User: The target is an SCO family protein from Pseudomonadota.

Target sequence: MASDLPNDSLYQLRVQLVSQTGSKVGLNLDQGYPTLLSMFYGSCTAACPMLITSIQVYESHLDPASQARLRVLLVSFDPSADTPEQLAKLAQLHRADPVRWTFASASETDARKIAALLGFSYRRLPDGTFDHSLLIKLLDREGRVVGATTTLVGDTEFQAKLQKATSANAP

Starting minibinder, 69 residues: SSVEEMEELLYFFFVKNRGNPERFVAALASFKKEIRKILSDEDIERLYKKMSKVDPEMARRFLEEIRKP

A model of the two together, with the target as the first chain:
């Protein structure tokens, strides 16, 4: 599997995630589908819900066939708080499609590996919350980064890349 | 446009968070500067009127929060 991946594929990274259903999965769980990938923490009452909503708006601009091809993977960097039960509650709150959306957590060690791979920054603050970047990566079917955005809205270049990556003929 | 996309995002988020006004207001507070870089006073008033047709009380919470310094 790994030997068949492009050298620049993020799916080369070997980590273990635990999904909202309790399933153990790899970063490559959506291999074969274009994927939006980001990191979050579930007790973030303000910024993370807005990030999730931003992703839902981006995908809503796709035609139904393109949307059906898209997968969304959100990886928590706070595994002690983001149990499968808490992740499932978050998915239900946002009415995320369970076929296309996966909420998962990584161990603290694996979260650092994933963050480094993505260029995502986070640190725990004295009050127990996190300071972290906003970053959404768009992966092709083999896990290569083909787009990225750091803004909630107005990134027309990213939207165009999303449309291209979700087309029937995309690699 | 950025204006249209921000209005769409905020309206979708408003509708999704009916019944949880504290979550809605907290998110606004966190992104207020980014929102105000894109939306003018006229845009905010237009969005407020649209929100008011759905939930007048939460629409007032939107207006109160977005206007705070």
């Amino acid at each position: 599997m790994a030997s068949d991946l492009p050298n620049d594929s993020l799916y080369q990274l070997r980590v273990q995630l635990v999904s909202q259903t309790g399933s153990k999965v790899g970063l490559n769980l959506d291999q074969g589908y274009p994927t939006l990938l980001s990191m979050f923490y579930g007790s973030c009452t303000a910024a993370c819900p807005m990030l999730i909503t931003s992703i839902q708006v981006y995908e809503s601009h796709l035609d139904p066939a393109s949307q059906a091809r898209l997968r969304v993977l959100l990886v928590s960097f706070d595994p002690s708080a983001d149990t499968p039960e808490q992740l499932a509650k978050l998915a239900q709150l946002h009415r995320a499609d369970p076929v296309r959306w996966t909420f998962a957590s990584a161990s603290e060690t694996d979260a650092r590996k994933i963050a480094a791979l993505l260029g995502f920054s986070y640190r725990r603050l004295p009050d127990g919350t996190f300071d972290h970047s906003l970053l959404i990566k768009l992966l092709d079917r083999e896990g290569r980064v083909v787009g990225a955005t750091t803004t909630l809205v107005g990134d027309t270049e990213f939207q165009a890349k999303l449309q291209k990556a979700t087309s029937a003929n995309a690699p | 446009s950025s204006v249209e996309e921000m209005e769409e995002l905020l309206y979708f988020f408003f509708v999704k968070n009916r019944g949880n006004p504290e979550r809605f207001v907290a998110a606004l507070a966190s992104f207020k500067k980014e929102i105000r870089k894109i939306l003018s006073d006229e845009d905010i008033e237009r969005l407020y009127k649209k929100m008011s047709k759905v939930d007048p009380e939460m629409a007032r919470r939107f207006l109160e929060e977005i206007r705070k310094p």

Where is the site?

Expert: It spans a helical surface including target P49, M50, T53, V57 and H94, plus loops around A46 and L152. Binder helix 1 supplies nonpolar L9 and F13 and hydrogen-bonding E5, E8 and K16, while helix 2 adds R23, A27 and F31. All structures and outcomes here are computed, not measured.

User: What does F12S+R23F do to the binder?

Expert: It ranks lower than the start, which remains the running best. Binder F12 originally touches target V57, while binder R23 meets target P49 and L93 and hydrogen-bonds to H94. Serine is much smaller and phenylalanine cannot form that bond, but without a reliable pose the cause is uncertain.

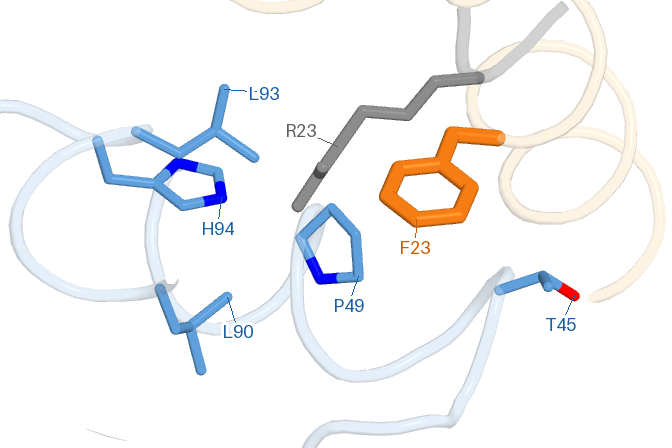
R23F, old side chain gray and new orange, with target P49, L93 and H94 in blue. Throughout, dashed lines are the polar contacts of just the one model drawn; some don't hold up in repeat predictions, and the text doesn't count them.

User: And N17M+N20R?

Expert: Predicted affinity rises, making this the running best. Neither asparagine touches the target steadily, whereas binder M17 in helix 1 and R20 in the following loop both reach target L93. Their longer chains plausibly cover that leucine, outweighing contacts lost by binder F12 and R23.

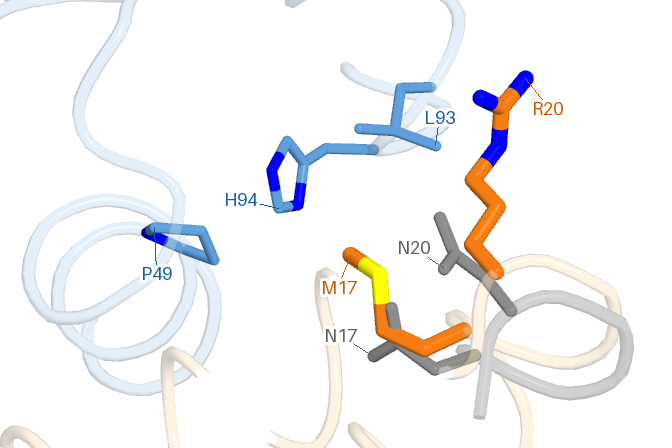
N17M+N20R beside target P49, L93 and H94.

User: What about F12R+F13Q?

Expert: The calculation disfavors it and cannot place the binder with confidence. Binder F13 normally rests against target P49, M50 and T53, a largely nonpolar patch that glutamine may suit poorly, though either replacement could be responsible.

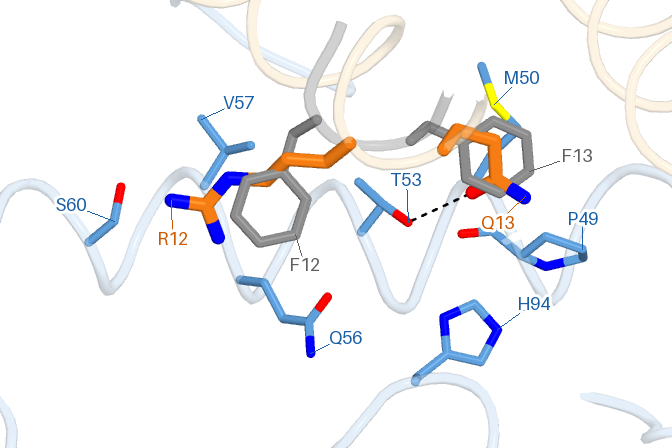
F12R+F13Q near target P49, M50, T53 and V57.

User: How does L9M+R23I+A27M fare?

Expert: It ranks about level and is not kept. Binder M9 retains target M50 and V153 and adds T53, but loses S54, V57 and L152. Binder I23 and M27 both reach target L93, so gains and losses may cancel.

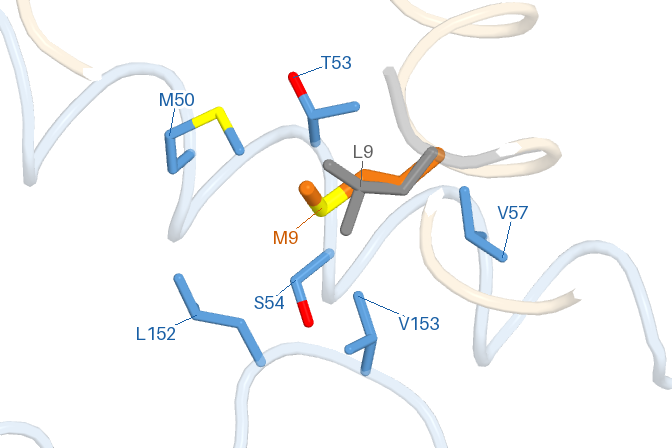
L9M among target M50, T53, V57 and V153.

User: What happens with K16P+E34D?

Expert: This mutant ranks lower, with no dependable pose. Binder K16 hydrogen-bonds to target T53, Q56 and H94; proline cannot, and tends to break helices. Shortening binder E34 may also withdraw it from target L152.

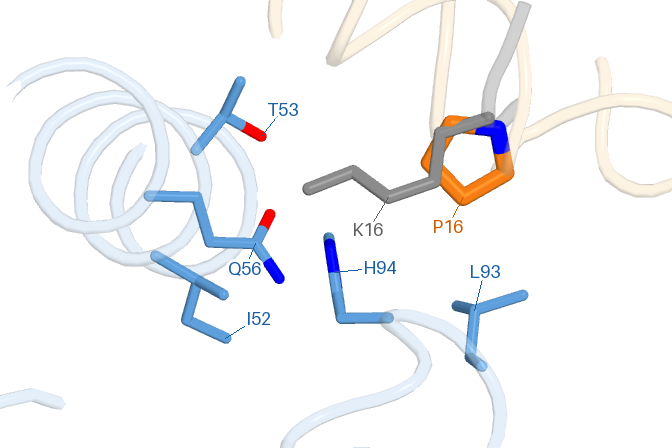
K16P facing target T53, Q56 and H94.

User: And M6F+F13A?

Expert: Predicted affinity falls sharply, and the placement becomes uncertain. Alanine probably uncovers target P49 and M50, while a rigid ring at binder position 6 may fit target V153 less well than methionine.

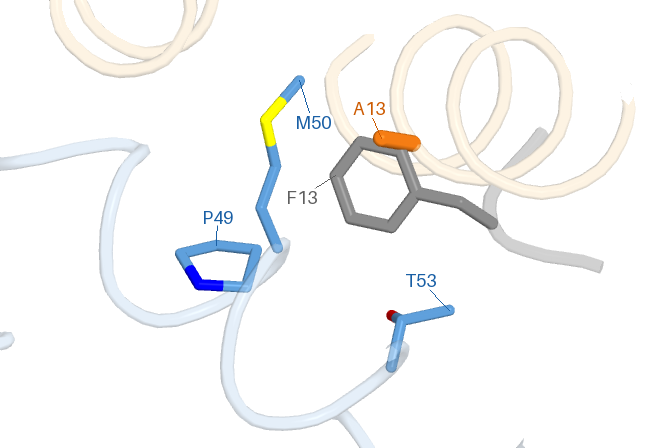
F13A opposite target P49, M50 and T53.

User: What does S2A+F12R give?

Expert: It ranks far higher and becomes the running best. Binder position 2 only skims the target either way. Binder R12 settles against target T53, which phenylalanine merely grazed, and binder E8 gains target V57 and a hydrogen bond to S60. Other contacts disappear, so the size of the gain is not fully explained. Since arginine is acceptable here, F13Q looks the likelier problem in F12R+F13Q.

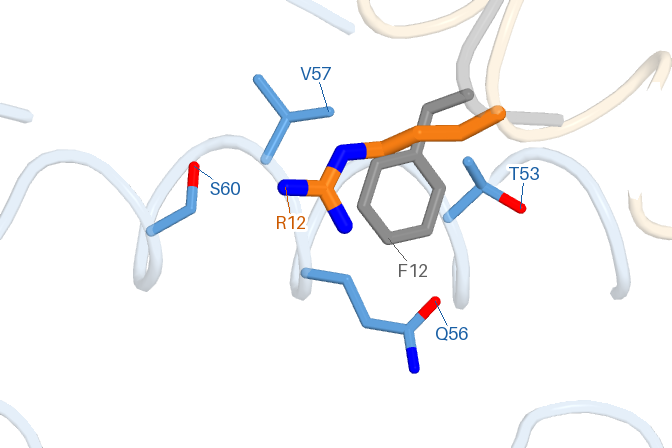
F12R alongside target T53, Q56, V57 and S60.

User: How about A27V+F31M?

Expert: The modelled interface deteriorates. Binder F31 spans target A47, M50, L134 and L152, whereas methionine keeps only A47 and M50. Binder V27 trades target A46 for T45, P49 and M50. Losing the ring's broad coverage is a plausible cause.

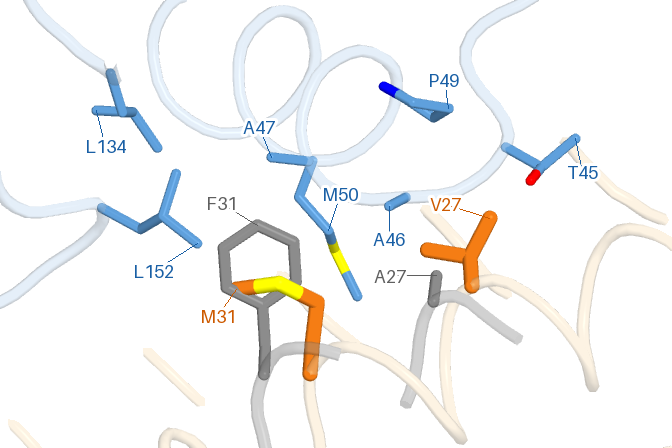
A27V+F31M near target A46, M50, L134 and L152.

User: And R23D+S30I?

Expert: It is predicted to bind more tightly, and both helix 2 replacements carry forward. Binder D23 hydrogen-bonds to target T45, which arginine only brushed. Binder I30 lies against target A47, where serine just grazed A46. Either the short hydrogen-bond acceptor or the added nonpolar surface could help.

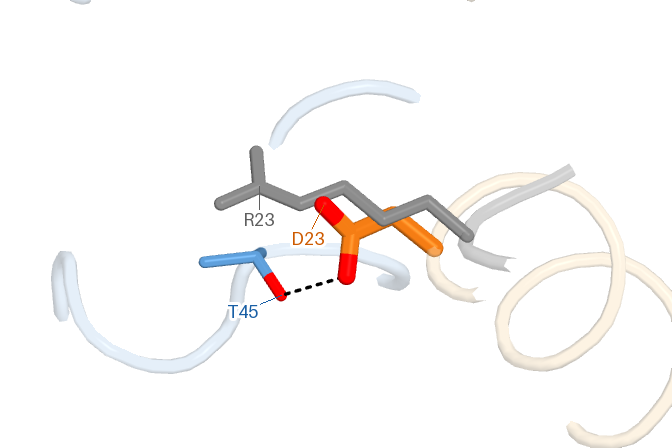
R23D next to target T45.

User: What about L9V+A27V?

Expert: The calculation strongly disfavors it and finds no convincing arrangement. Binder L9 nestles among target M50, T53, S54, V57, L152 and V153, where valine is probably too short. A27V, also present in an earlier disfavored mutant, may crowd target A46.

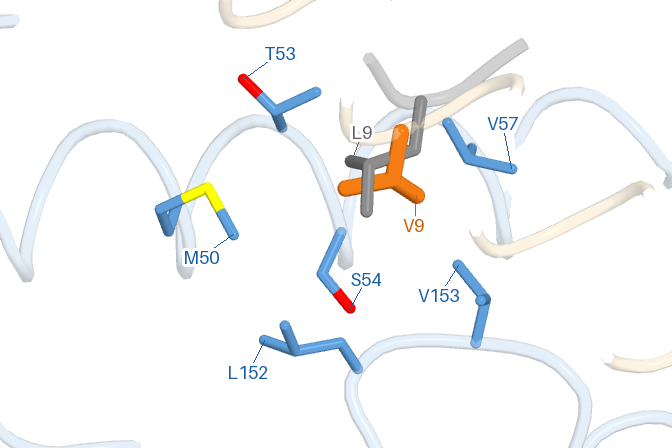
L9V amid target M50, V57, L152 and V153.

User: How does A2V+A27P do?

Expert: It ranks far lower. Binder V2 stays peripheral. Binder P27 keeps target A46 and adds M50, but binder D23 loses its hydrogen bond to target T45, suggesting that proline distorts helix 2.

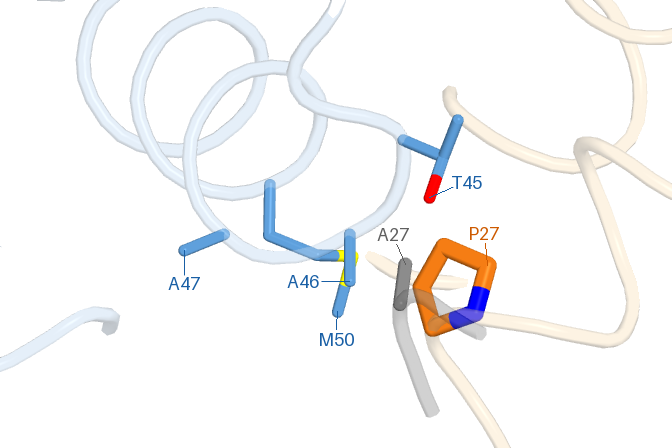
A27P by target T45, A46, A47 and M50.

User: And R12K+E34G+I38V?

Expert: Predicted affinity falls steeply. Binder position 12 makes only glancing contact in this comparison, before and after. Glycine removes binder E34's contact with target T151 and its hydrogen bond to the L152 backbone, and may loosen helix 2. That seems costlier than binder position 38 losing its faint touch on target V153.

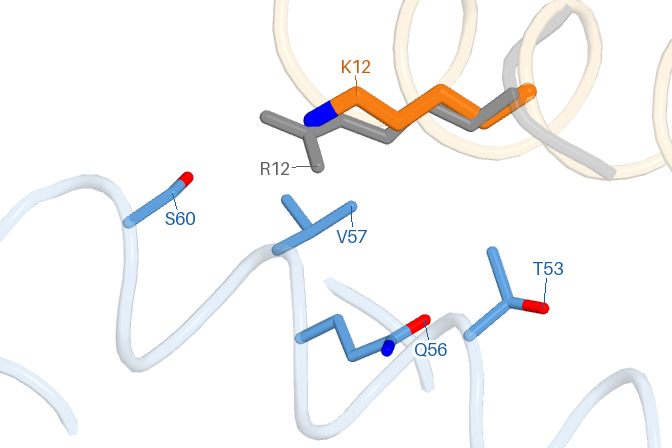
R12K near target T53, Q56, V57 and S60.

User: What comes of K16Q+F31V?

Expert: It is predicted to bind far more weakly, and its pose is unresolved. Glutamine lacks lysine's charge and reach toward target T53, Q56 and H94, while valine probably cannot span target M50, L134 and L152 as the ring does.

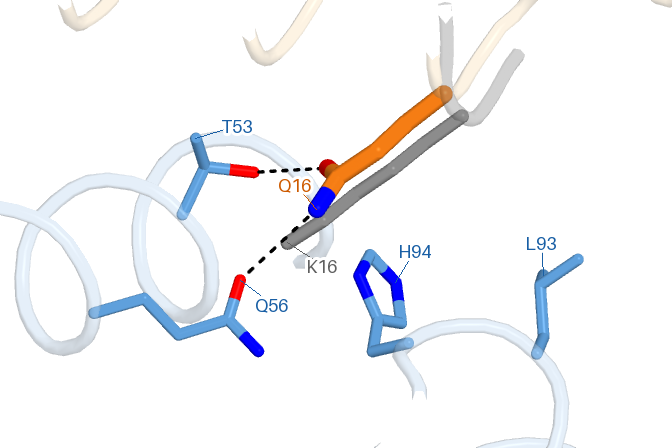
K16Q opposite target T53, Q56 and H94.

User: And A2E+L9G?

Expert: This mutant ranks much lower, with no trustworthy placement. Binder position 2 hardly meets the target, so the likelier cause is glycine vacating the space between target M50, V57 and L152 and destabilizing binder helix 1.

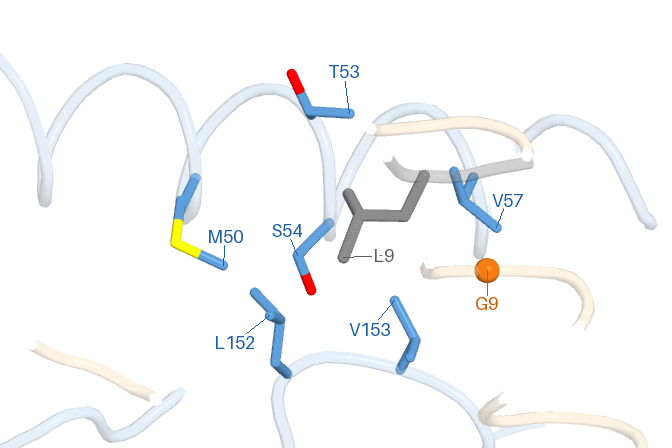
L9G among target M50, V57, L152 and V153.

User: What about A2L+R12M?

Expert: Predicted affinity is essentially unchanged, so the running best stands. Binder L2 now touches target V153, and binder M12 touches target T53 and V57, firming up marginal contacts without evident benefit. A positive charge at binder position 12 thus appears dispensable.

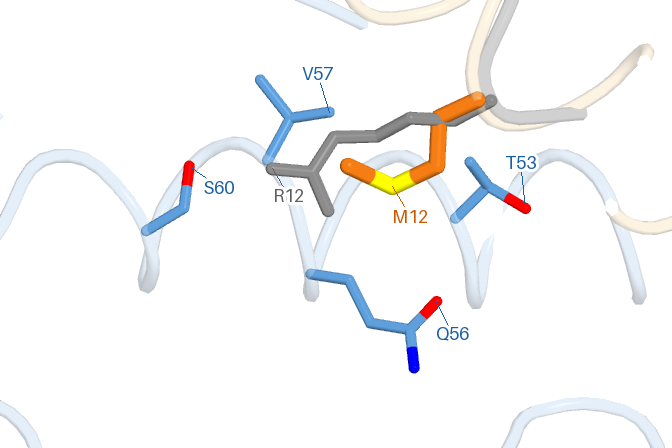
R12M beside target T53, Q56, V57 and S60.

User: How does E8K+K16H fare?

Expert: The modelled interface deteriorates greatly. Binder position 8 switches its hydrogen bond from target H61 to S60. Binder H16 keeps target H94 but loses T53 and Q56, and binder E5 moves its bond from the target G154 backbone to H61. The rearranged polar network seems a poor substitute.

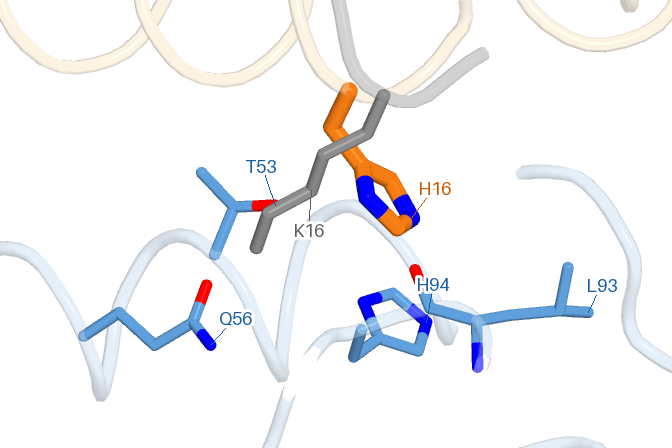
K16H facing target T53, Q56 and H94.

User: And E22K+A26R+F62Y?

Expert: The calculation favors it, making it the running best. Binder R26 leans on target A46, which alanine scarcely reached, although binder I30 loses target A47. Binder positions 22 and 62 have no steady target contact before or after. Arginine's reach is the visible candidate, but indirect effects remain possible.

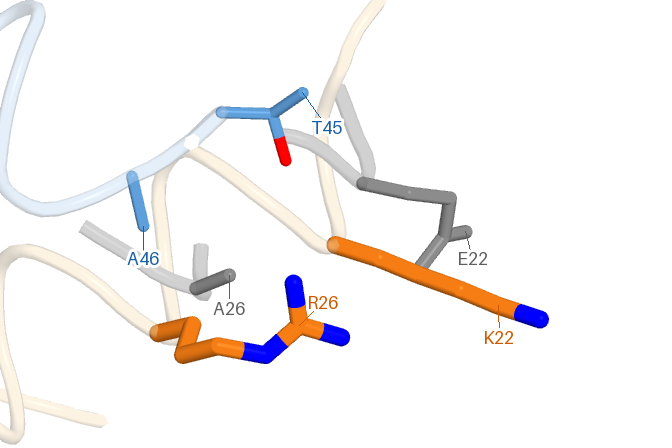
E22K+A26R with target T45 and A46.

User: Which design is best overall?

Expert: The one carrying S2A+F12R+N17M+N20R+E22K+R23D+A26R+S30I+F62Y. It ranks far higher than the start, with a confidently predicted interface.

Its sequence: SAVEEMEELLYRFFVKMRGRPKDFVRALAIFKKEIRKILSDEDIERLYKKMSKVDPEMARRYLEEIRKP

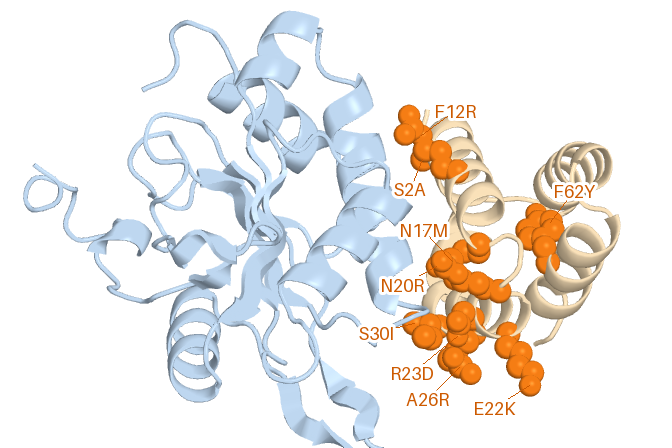
The final complex, target pale blue and binder pale orange, with side chains that differ from the start as orange spheres.

User: What does this target want from a binder?

Expert: The predictions favor a nonpolar center around target M50: leucine at binder position 9 and phenylalanines at 13 and 31. Around it they favor hydrogen bonds from binder K16 to target T53, Q56 and H94, binder E8 to target H61, binder D23 to target T45, and binder E5 and E34 to the target backbone at G154 and L152. Long side chains at binder positions 12, 20 and 26 appear to suit the rim, beside target T53, L93 and A46 respectively.

They disfavor mutants that shrink the central side chains, replace binder K16 or E34, or put proline or glycine into the contacting helices, and alanine looks safest at binder position 27. Because the replacements come in groups, each single-position preference remains an inference.